# Editing a nanobody against a DUF1330 domain-containing protein

The target is a DUF1330 domain-containing protein from Campylobacterales.

Target sequence: MEKYTVVIEGTFNDNKMQSEEFAQYSKRSNANGEAHGGIVKNKFMIEGNLTQSNTPHFVILIEFPSKDAAKKAFSSEEYLSIIYLRDIIFKDVKILLPK

Starting nanobody, numbered sequentially rather than by an antibody scheme: QVQLVESGGGLVQAGGSLRLSCAVSGRTFSTDAYGWFRQAPGKEREFVATIRAGSGRTLYADSVKGRFTISRDTAKNMVFLQMNSLKIEDTALYYCAVIFGFTDDPKYVDFFVDYWGQGTQVTVSS

Predicted complex (target, then binder):
């Protein structure tokens, strides 16, 4: 059982949470993740930060059957084709690979 | 993959009623809530109602409280929106949504939507 969790954190550009671009990015990125065995485990909107530093708007945890599956999901042709949407909707986004 | 198919839209006179239906297929588990949203021409999509999959707890936009009722049939994986006392300003394309995660703040519900339907048009005339 080599399940692998990817940590995504990011910050929306102004007024992009309700945008059509975000709706399309969500739909296509979710479908792509599922095609590679990904399951969203948690989604958090972040209220605050108890230390002094930049605070993301959100954190998402996605579990994959393996680290390789996760890497393939975020390097697939379908995912690459929606990066332009990601760049429109997010001021900052990190797709983090834990040890 | 998840598919959502809305139906039941149409033309109705102000004061009338409509019942929207949403058939959800392809997803078997891990849905925390279902929702209805709407988008009027030239406006941003807005929250209408949600219902929690487990508890059945509902949340409504202030503009529809007392007039609209969200419900579901868990056996058939269907979601409904009963719309009564319709007003001209209820005219919009209505979307069904599958939600993963939880918020009791309507401001953030869109973030938690994983899948949207294609929408069904509701037109309210005077």
């Amino acid at each position: 059982m080599e399940k692998y969790t990817v940590v995504i954190e990011g910050t929306f550009n102004d007024n992009k949470m309700q945008s059509e671009e975000f709706a399309q990015y969500s739909k296509r990125s979710n479908a792509n993740g599922e095609a590679h065995g990904g399951i969203v485990k948690n989604k958090f909107m972040i209220e605050g930060n108890l230390t002094q530093s930049n605070t993301p708007h959100f954190v998402i945890l996605i579990e994959f059957p393996s680290k390789d599956a996760a890497k393939k999901a975020f390097s697939s042709e379908e995912y690459l084709s929606i990066i332009y949407l990601r760049d429109i909707i997010f001021k900052d986004v990190k797709i983090l690979l834990p040890k | 993959q998840v598919q959502l198919v809305e139906s039941g839209g149409g033309l109705v006179q102000a004061g009338g009623s409509l019942r929207l239906s949403c058939a959800v297929s392809g997803r078997t588990f891990s849905t925390d809530a279902y929702g209805w949203f709407r988008q009027a021409p030239g406006k941003e999509r807005e929250f209408v109602a949600t219902i929690r999959a487990g508890s059945g707890r509902t949340l409504y936009a202030d503009s529809v409280k007392g007039r609209f009722t969200i419900s579901r049939d868990t056996a058939k994986n269907m979601v409904f929106l009963q719309m009564n006392s319709l007003k001209i300003e209820d005219t919009a394309l209505y979307y069904c949504a599958v939600i993963f995660g939880f918020t009791d703040d309507p401001k953030y519900v869109d973030f938690f939507v994983d899948y949207w339907g294609q929408g069904t048009q509701v037109t309210v005339s005077s």

All structures and effects below come from computational prediction, not measurement, and real binding may differ.

## Round 1: Phe112Val/Tyr115Arg

Both edits are in the nanobody's CDR3 loop. Phe112 rests against the target's Lys43 and Met45, on a strand, while Tyr115 packs against and hydrogen-bonds to Glu34, on a target helix.

The pair is predicted to diminish binding sharply, so the starting design stays. The variant has no reliable placement on the target. Losing two aromatic rings probably removes too much packing surface, though this round cannot divide the blame.

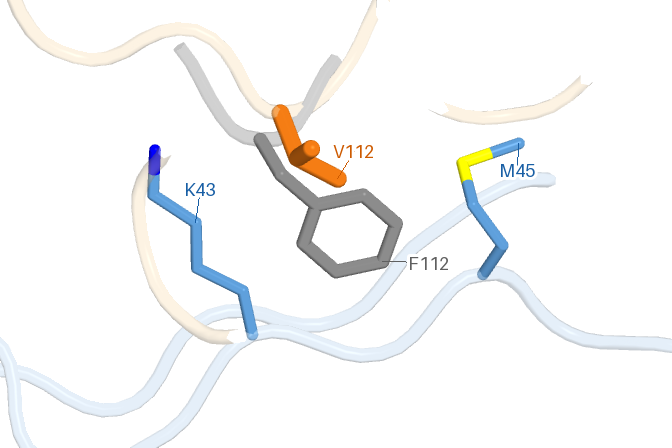
Phe112Val by target Lys43 and Met45, overlaid on the earlier pose, with the old side chain gray, the new one orange and target residues blue. In every panel, a dashed line is a polar contact in that particular model; the description keeps to bonds found in a majority of the models.

## Round 2: Asp110Ser

Asp110, in CDR3, lies against Gln18 in a target loop.

Serine here is computed to be favorable, and the variant becomes the best design so far. Ser110 hydrogen-bonds to the backbone of target Met17. That bond may help, but so may simply removing a carboxylate, which is costly to strip of water when it has no positive partner.

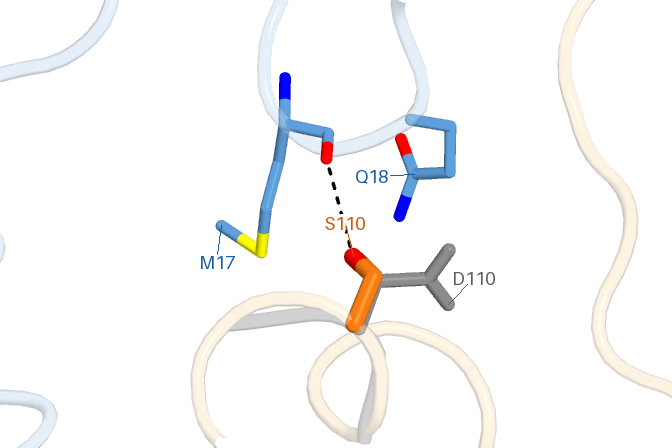
Asp110Ser beside target Met17 and Gln18.

## Round 3: Phe29Lys/Phe111Trp

Phe29, in CDR1, touches the target's Ile39. Phe111, in CDR3, nestles among target Phe12, Met17, Lys43, Phe44, Met45, Phe58 and Ile60, and its backbone hydrogen-bonds to Lys43.

Together the edits are computed to be strongly unfavorable and are dropped. No dependable binding pose emerges. Tryptophan may be too bulky for that largely hydrophobic pocket, and lysine is a poor partner for isoleucine. Either could be responsible.

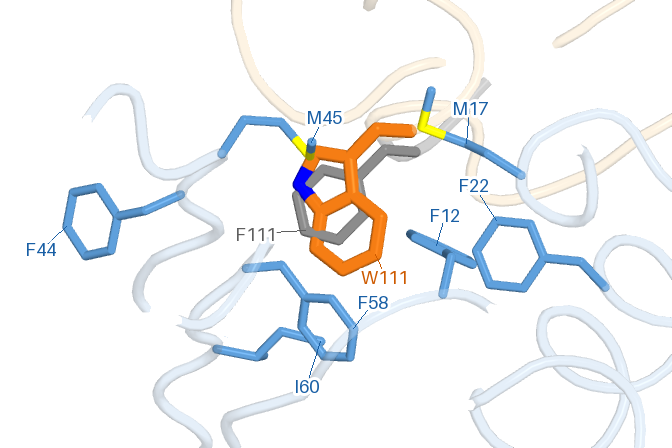
Phe111Trp among target Phe12, Met17, Phe22, Phe44, Met45, Phe58 and Ile60.

## Round 4: Lys107Tyr

Lys107, in CDR3, meets the target through a hydrogen bond from its own backbone to Gln18.

The swap is predicted to boost binding and joins Ser110 in the best design so far. Tyr107 keeps the backbone bond and also packs against target Met17 and Gln18. A flat ring probably covers this uncharged stretch of loop better than a flexible, charged lysine does.

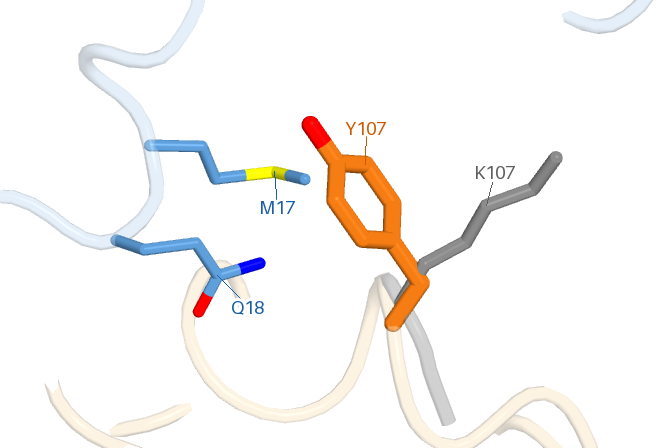
Lys107Tyr next to target Met17 and Gln18.

## Round 5: Phe100Tyr/Tyr115Leu

In CDR3, Phe100 lies along the target strand from Val40 through Lys41 and Asn42 to Lys43. Tyr115 now packs against target Asn30 and Glu34, still hydrogen-bonding to the latter.

This combination is predicted to diminish binding and is not kept. Tyr100 only grazes Lys43, and Leu115 has no lasting hold on the target. The added hydroxyl may unseat the ring at 100, while leucine may lack the reach needed at 115. Both sites lose contacts, so neither can be singled out.

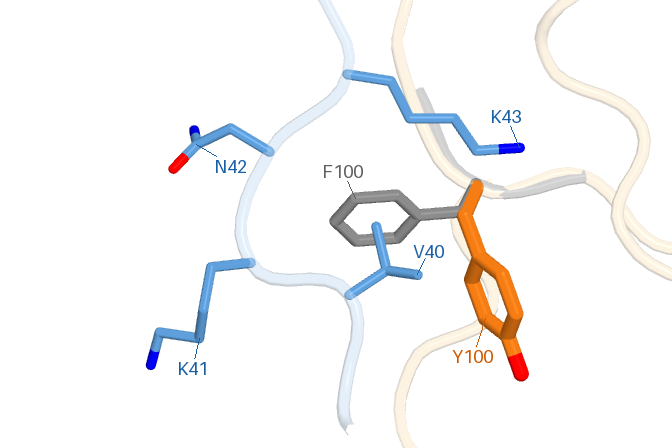
Phe100Tyr along target Val40, Lys41, Asn42 and Lys43.

## Round 6: Val113Arg

Val113, in CDR3, makes only glancing contact with the target's Ser26, Asn30 and Lys43.

Arginine is computed to be unfavorable, so valine stays. Arg113 brushes the same residues plus target Ala23, without a salt bridge. Elsewhere, nanobody Tyr115 gains a hydrogen bond to the Asn30 backbone and Trp116 packs on target Lys27, but Ser110 loses its bond to Met17. A long cation near Lys43 may be shifting the loop without earning a firm contact itself.

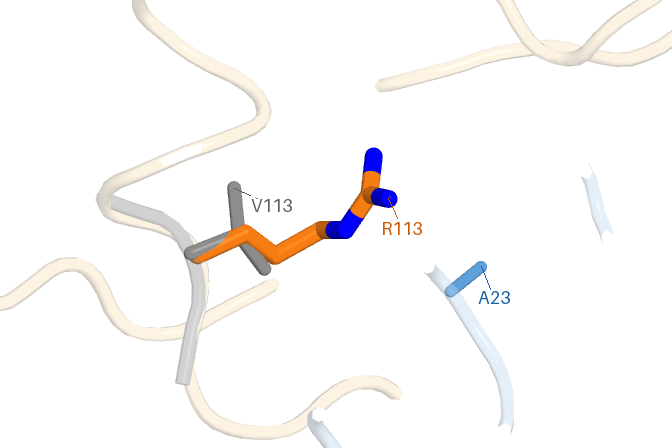
Val113Arg near target Ala23.

## Round 7: Phe111Leu/Val113Thr

Phe111 fills the pocket around target Phe12, Met45 and Phe58, while its CDR3 neighbor Val113 skims Ser26, Asn30 and Lys43.

A large drop in binding is predicted, and both edits are discarded. The variant cannot be positioned on the target with confidence. The smaller leucine is the likelier cause, given how extensively Phe111 packs, but a polar threonine at 113 could contribute.

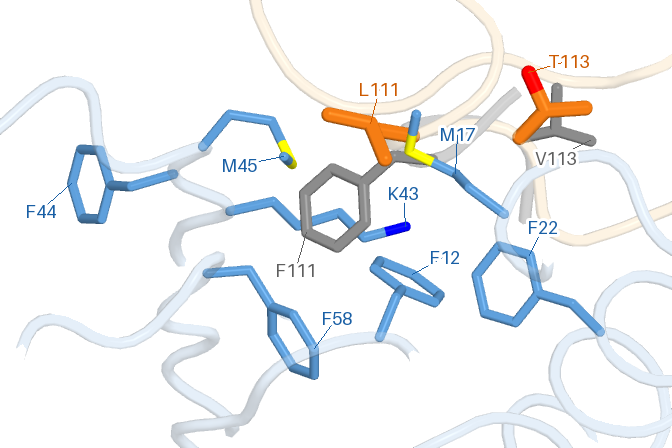
Phe111Leu/Val113Thr overlaid on the earlier pose, with target Phe12, Met17, Phe22, Lys43, Phe44, Met45 and Phe58.

## Round 8: Ser30Trp

The nanobody's Ser30, in CDR1, has no consistent contact with the target.

Tryptophan here is computed to be highly unfavorable and is left out. Trp30 makes no consistent contact either, so the contacts do not explain the result. One possibility is that the bulky ring disturbs the shape of CDR1.

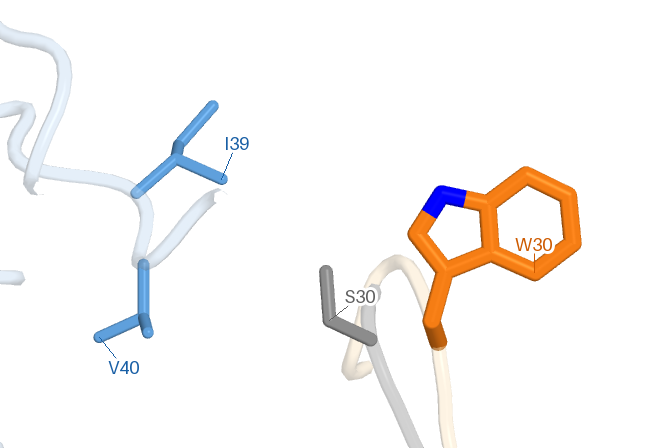
Ser30Trp with target Ile39 and Val40.

## Round 9: Phe112Met/Tyr115His

Phe112 covers target Lys43 and Met45, and Tyr115 sits against Asn30 and Glu34, with a hydrogen bond to the glutamate.

These edits are predicted to diminish binding greatly, leaving the best design so far unchanged. No trustworthy pose is found. Methionine is hydrophobic but lacks a rigid, flat face, and histidine has a smaller, more polar ring than tyrosine. As in round 1, the two positions change together, so their effects cannot be separated.

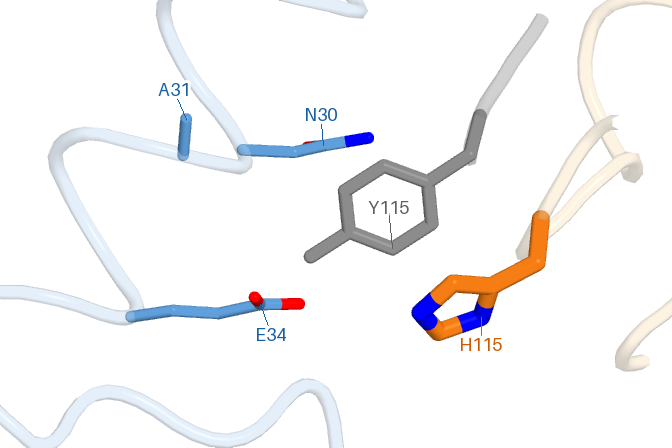
Tyr115His beside target Asn30, Ala31 and Glu34.

## Round 10: Tyr115Trp

This time Tyr115 changes alone, at its site against Asn30 and Glu34 on the target helix.

Tryptophan is predicted to boost binding and is carried forward with Tyr107 and Ser110. Trp115 gives up the hydrogen bond to Glu34 but packs across Asn30, Ala31 and Glu34, and the backbone of nanobody Gln1 picks up a bond to Glu34. Broad coverage of the helix seems to matter more than tyrosine's hydroxyl. That would also fit the poor showing of the pairs containing arginine, leucine or histidine here.

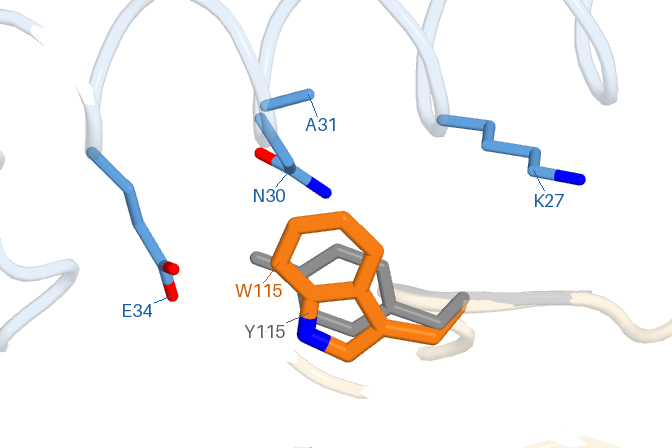
Tyr115Trp with target Lys27, Asn30, Ala31 and Glu34.

## Round 11: Phe111Gly

Phe111 reaches into the pocket lined by target Phe12, Met17, Phe44, Met45, Phe58 and Ile60. Glycine removes its side chain altogether.

The edit is computed to be very unfavorable and is not adopted. The nanobody docks in a different pose, where Gly111 makes only a backbone hydrogen bond to target Ser26. This suggests that the ring anchors the whole binding orientation.

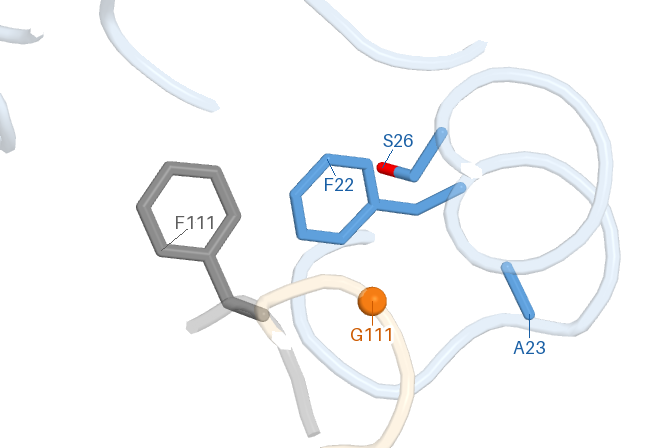
Phe111Gly with target Phe22, Ala23 and Ser26, the old binder overlaid on the variant's pose.

## Round 12: Arg52Asn/Gly101Arg

Neither Arg52, in CDR2, nor Gly101, in CDR3, is in regular contact with the target.

The prediction is a boost in binding, and both edits enter the best design so far. Arg101 hydrogen-bonds to target Asn42 and to the backbone of Lys43, while Asn52 stays out of contact. A backbone-to-backbone bond between nanobody Arg45 and target Gln18 is lost. Arginine's reach and hydrogen-bond donors plausibly suit this polar part of the strand, although it is not tested apart from Asn52.

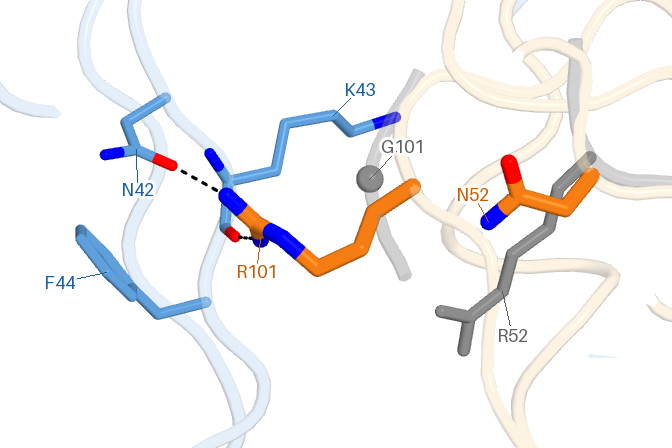
Gly101Arg and Arg52Asn, with target Asn42, Lys43 and Phe44.

## Round 13: Arg27Glu/Ser110Ala

The nanobody's Arg27, in CDR1, just grazes target Glu34. Ser110 at this stage hydrogen-bonds to target Gln18 and the backbone of Met17.

The pair is computed to be favorable, and both edits are kept. Glu27 has no persistent target contact, and Ala110 only brushes Met17, Gln18 and Phe22. These contacts do not account for the gain, and neither edit can claim it alone. Serine's hydrogen bonds do appear dispensable, so being small and uncharged may be what counts at 110.

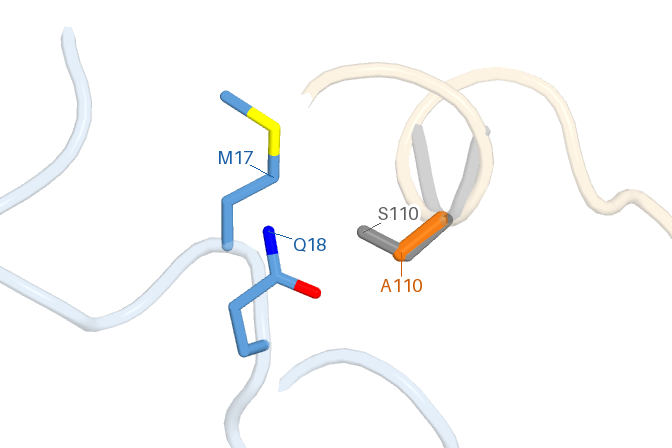
Ser110Ala beside target Met17 and Gln18.

## Round 14: Phe100Ser

Phe100 stretches over the target strand from Val40 to Lys43, right beside the nanobody's new Arg101.

Serine is predicted to diminish binding severely, so Phe100 remains. Ser100 keeps only a faint touch on Lys43. CDR1 suffers too: Thr28 loses its packing and hydrogen bond with target Glu34, and Phe29 comes off target Asn30. The ring probably both covers the strand and props up CDR1. Tyrosine also lost the strand packing in round 5, suggesting a fit that is specific to phenylalanine.

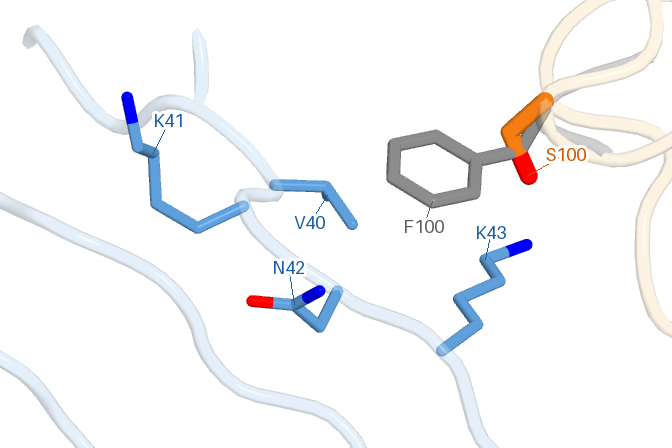
Phe100Ser along target Val40, Lys41, Asn42 and Lys43.

## Round 15: Phe111Leu

Leucine is now tried without an edit at 113. The Phe111 it replaces touches target Phe12, Met17, Lys43, Phe44, Met45, Phe58 and Ile60.

Even alone, the edit is computed to be strongly unfavorable, and it is dropped. Leu111 retains Phe12, Met45, Phe58 and the backbone bond to Lys43, but no longer packs on Met17, Lys43, Phe44 or Ile60. Nanobody Arg45 regains its backbone bond with Gln18, while Thr28 and Phe29 lose their contacts with the target helix. Hydrophobicity is apparently not enough if the pocket is only partly filled.

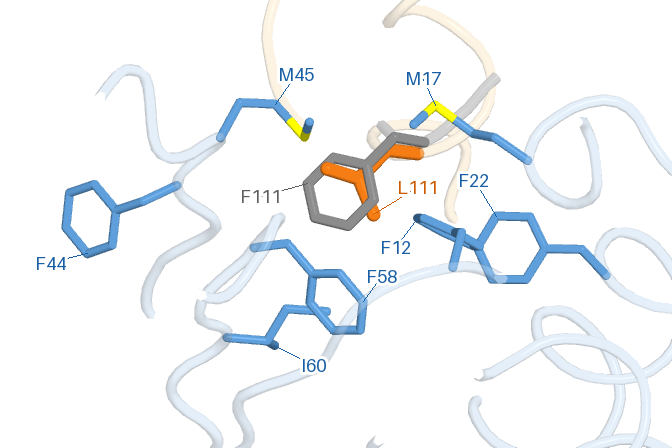
Phe111Leu among target Phe12, Met17, Phe22, Phe44, Met45, Phe58 and Ile60.

## Round 16: Phe112Val

Here Phe112, which lies over target Lys43 and Met45, changes with no accompanying edit at 115.

Valine is predicted to diminish binding by a wide margin and is not retained. The complex has no credible pose. A short, branched side chain probably cannot span the lysine's hydrocarbon stem and the methionine as a ring does. This edit alone could have been enough to cause the round 1 result.

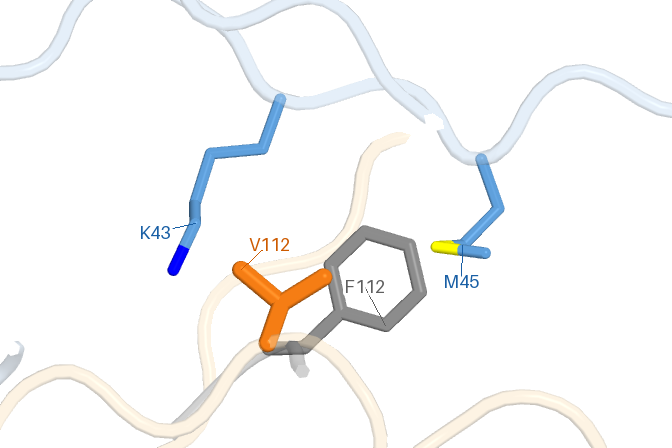
Phe112Val overlaid on the earlier pose, by target Lys43 and Met45.

## Round 17: Phe111Gly

The round 11 edit returns in a design that now includes Glu27, Asn52, Arg101 and Ala110. Phe111 still occupies the same target pocket and bonds to Lys43 through its backbone.

Glycine is again computed to be highly unfavorable and is set aside. This time no convincing pose appears at all. The intervening edits apparently cannot make up for an empty pocket.

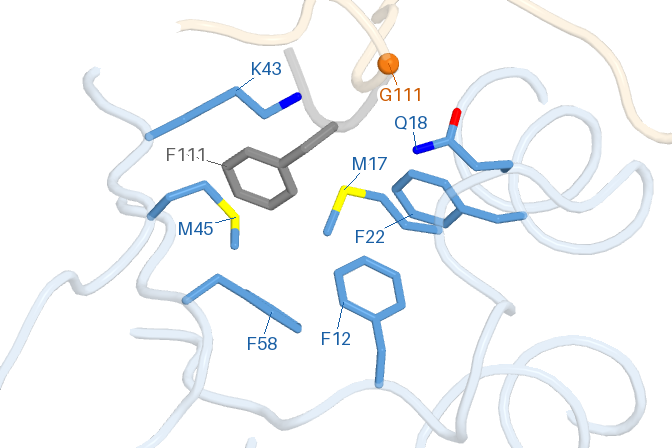
Phe111Gly overlaid on the earlier pose, with target Phe12, Met17, Gln18, Phe22, Lys43, Met45 and Phe58.

## The overall best design

The round 13 design, Arg27Glu/Arg52Asn/Gly101Arg/Lys107Tyr/Asp110Ala/Tyr115Trp relative to the start, comes out on top. It is predicted to bind far better than the starting nanobody, with a confidently modelled interface.

Final sequence: QVQLVESGGGLVQAGGSLRLSCAVSGETFSTDAYGWFRQAPGKEREFVATINAGSGRTLYADSVKGRFTISRDTAKNMVFLQMNSLKIEDTALYYCAVIFRFTDDPYYVAFFVDWWGQGTQVTVSS

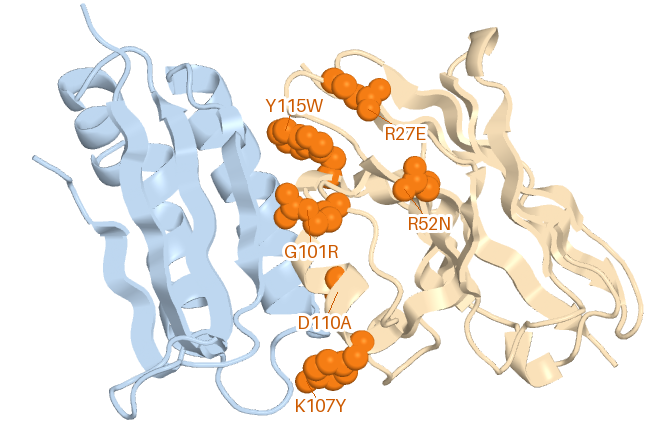
The final complex, with the target pale blue, the nanobody pale orange and side chains that differ from the start as orange spheres.

## What this target wants from a binder

The predictions favor an aromatic CDR3 built around three phenylalanines. Phe111 fills the target's hydrophobic pocket, Phe112 covers Lys43 and Met45, and Phe100 lies along Val40 to Lys43. Every variant that replaces one of them is computed to be unfavorable, including single edits that shrink each.

Around that core, the predictions favor tryptophan at 115 against the target helix, tyrosine at 107 against Met17, and a small, uncharged residue at 110. Arginine at 101 supplies hydrogen bonds to the strand, though its benefit is seen only together with Asn52. The final model also keeps salt bridges from nanobody Asp114 to target Lys43 and from framework Arg45 to target Glu20, neither tested by an edit.

The changes to avoid, by these predictions, are shrinking the core rings, putting arginine at 113, and adding tryptophan at CDR1 position 30, even though that position makes no steady contact with the target.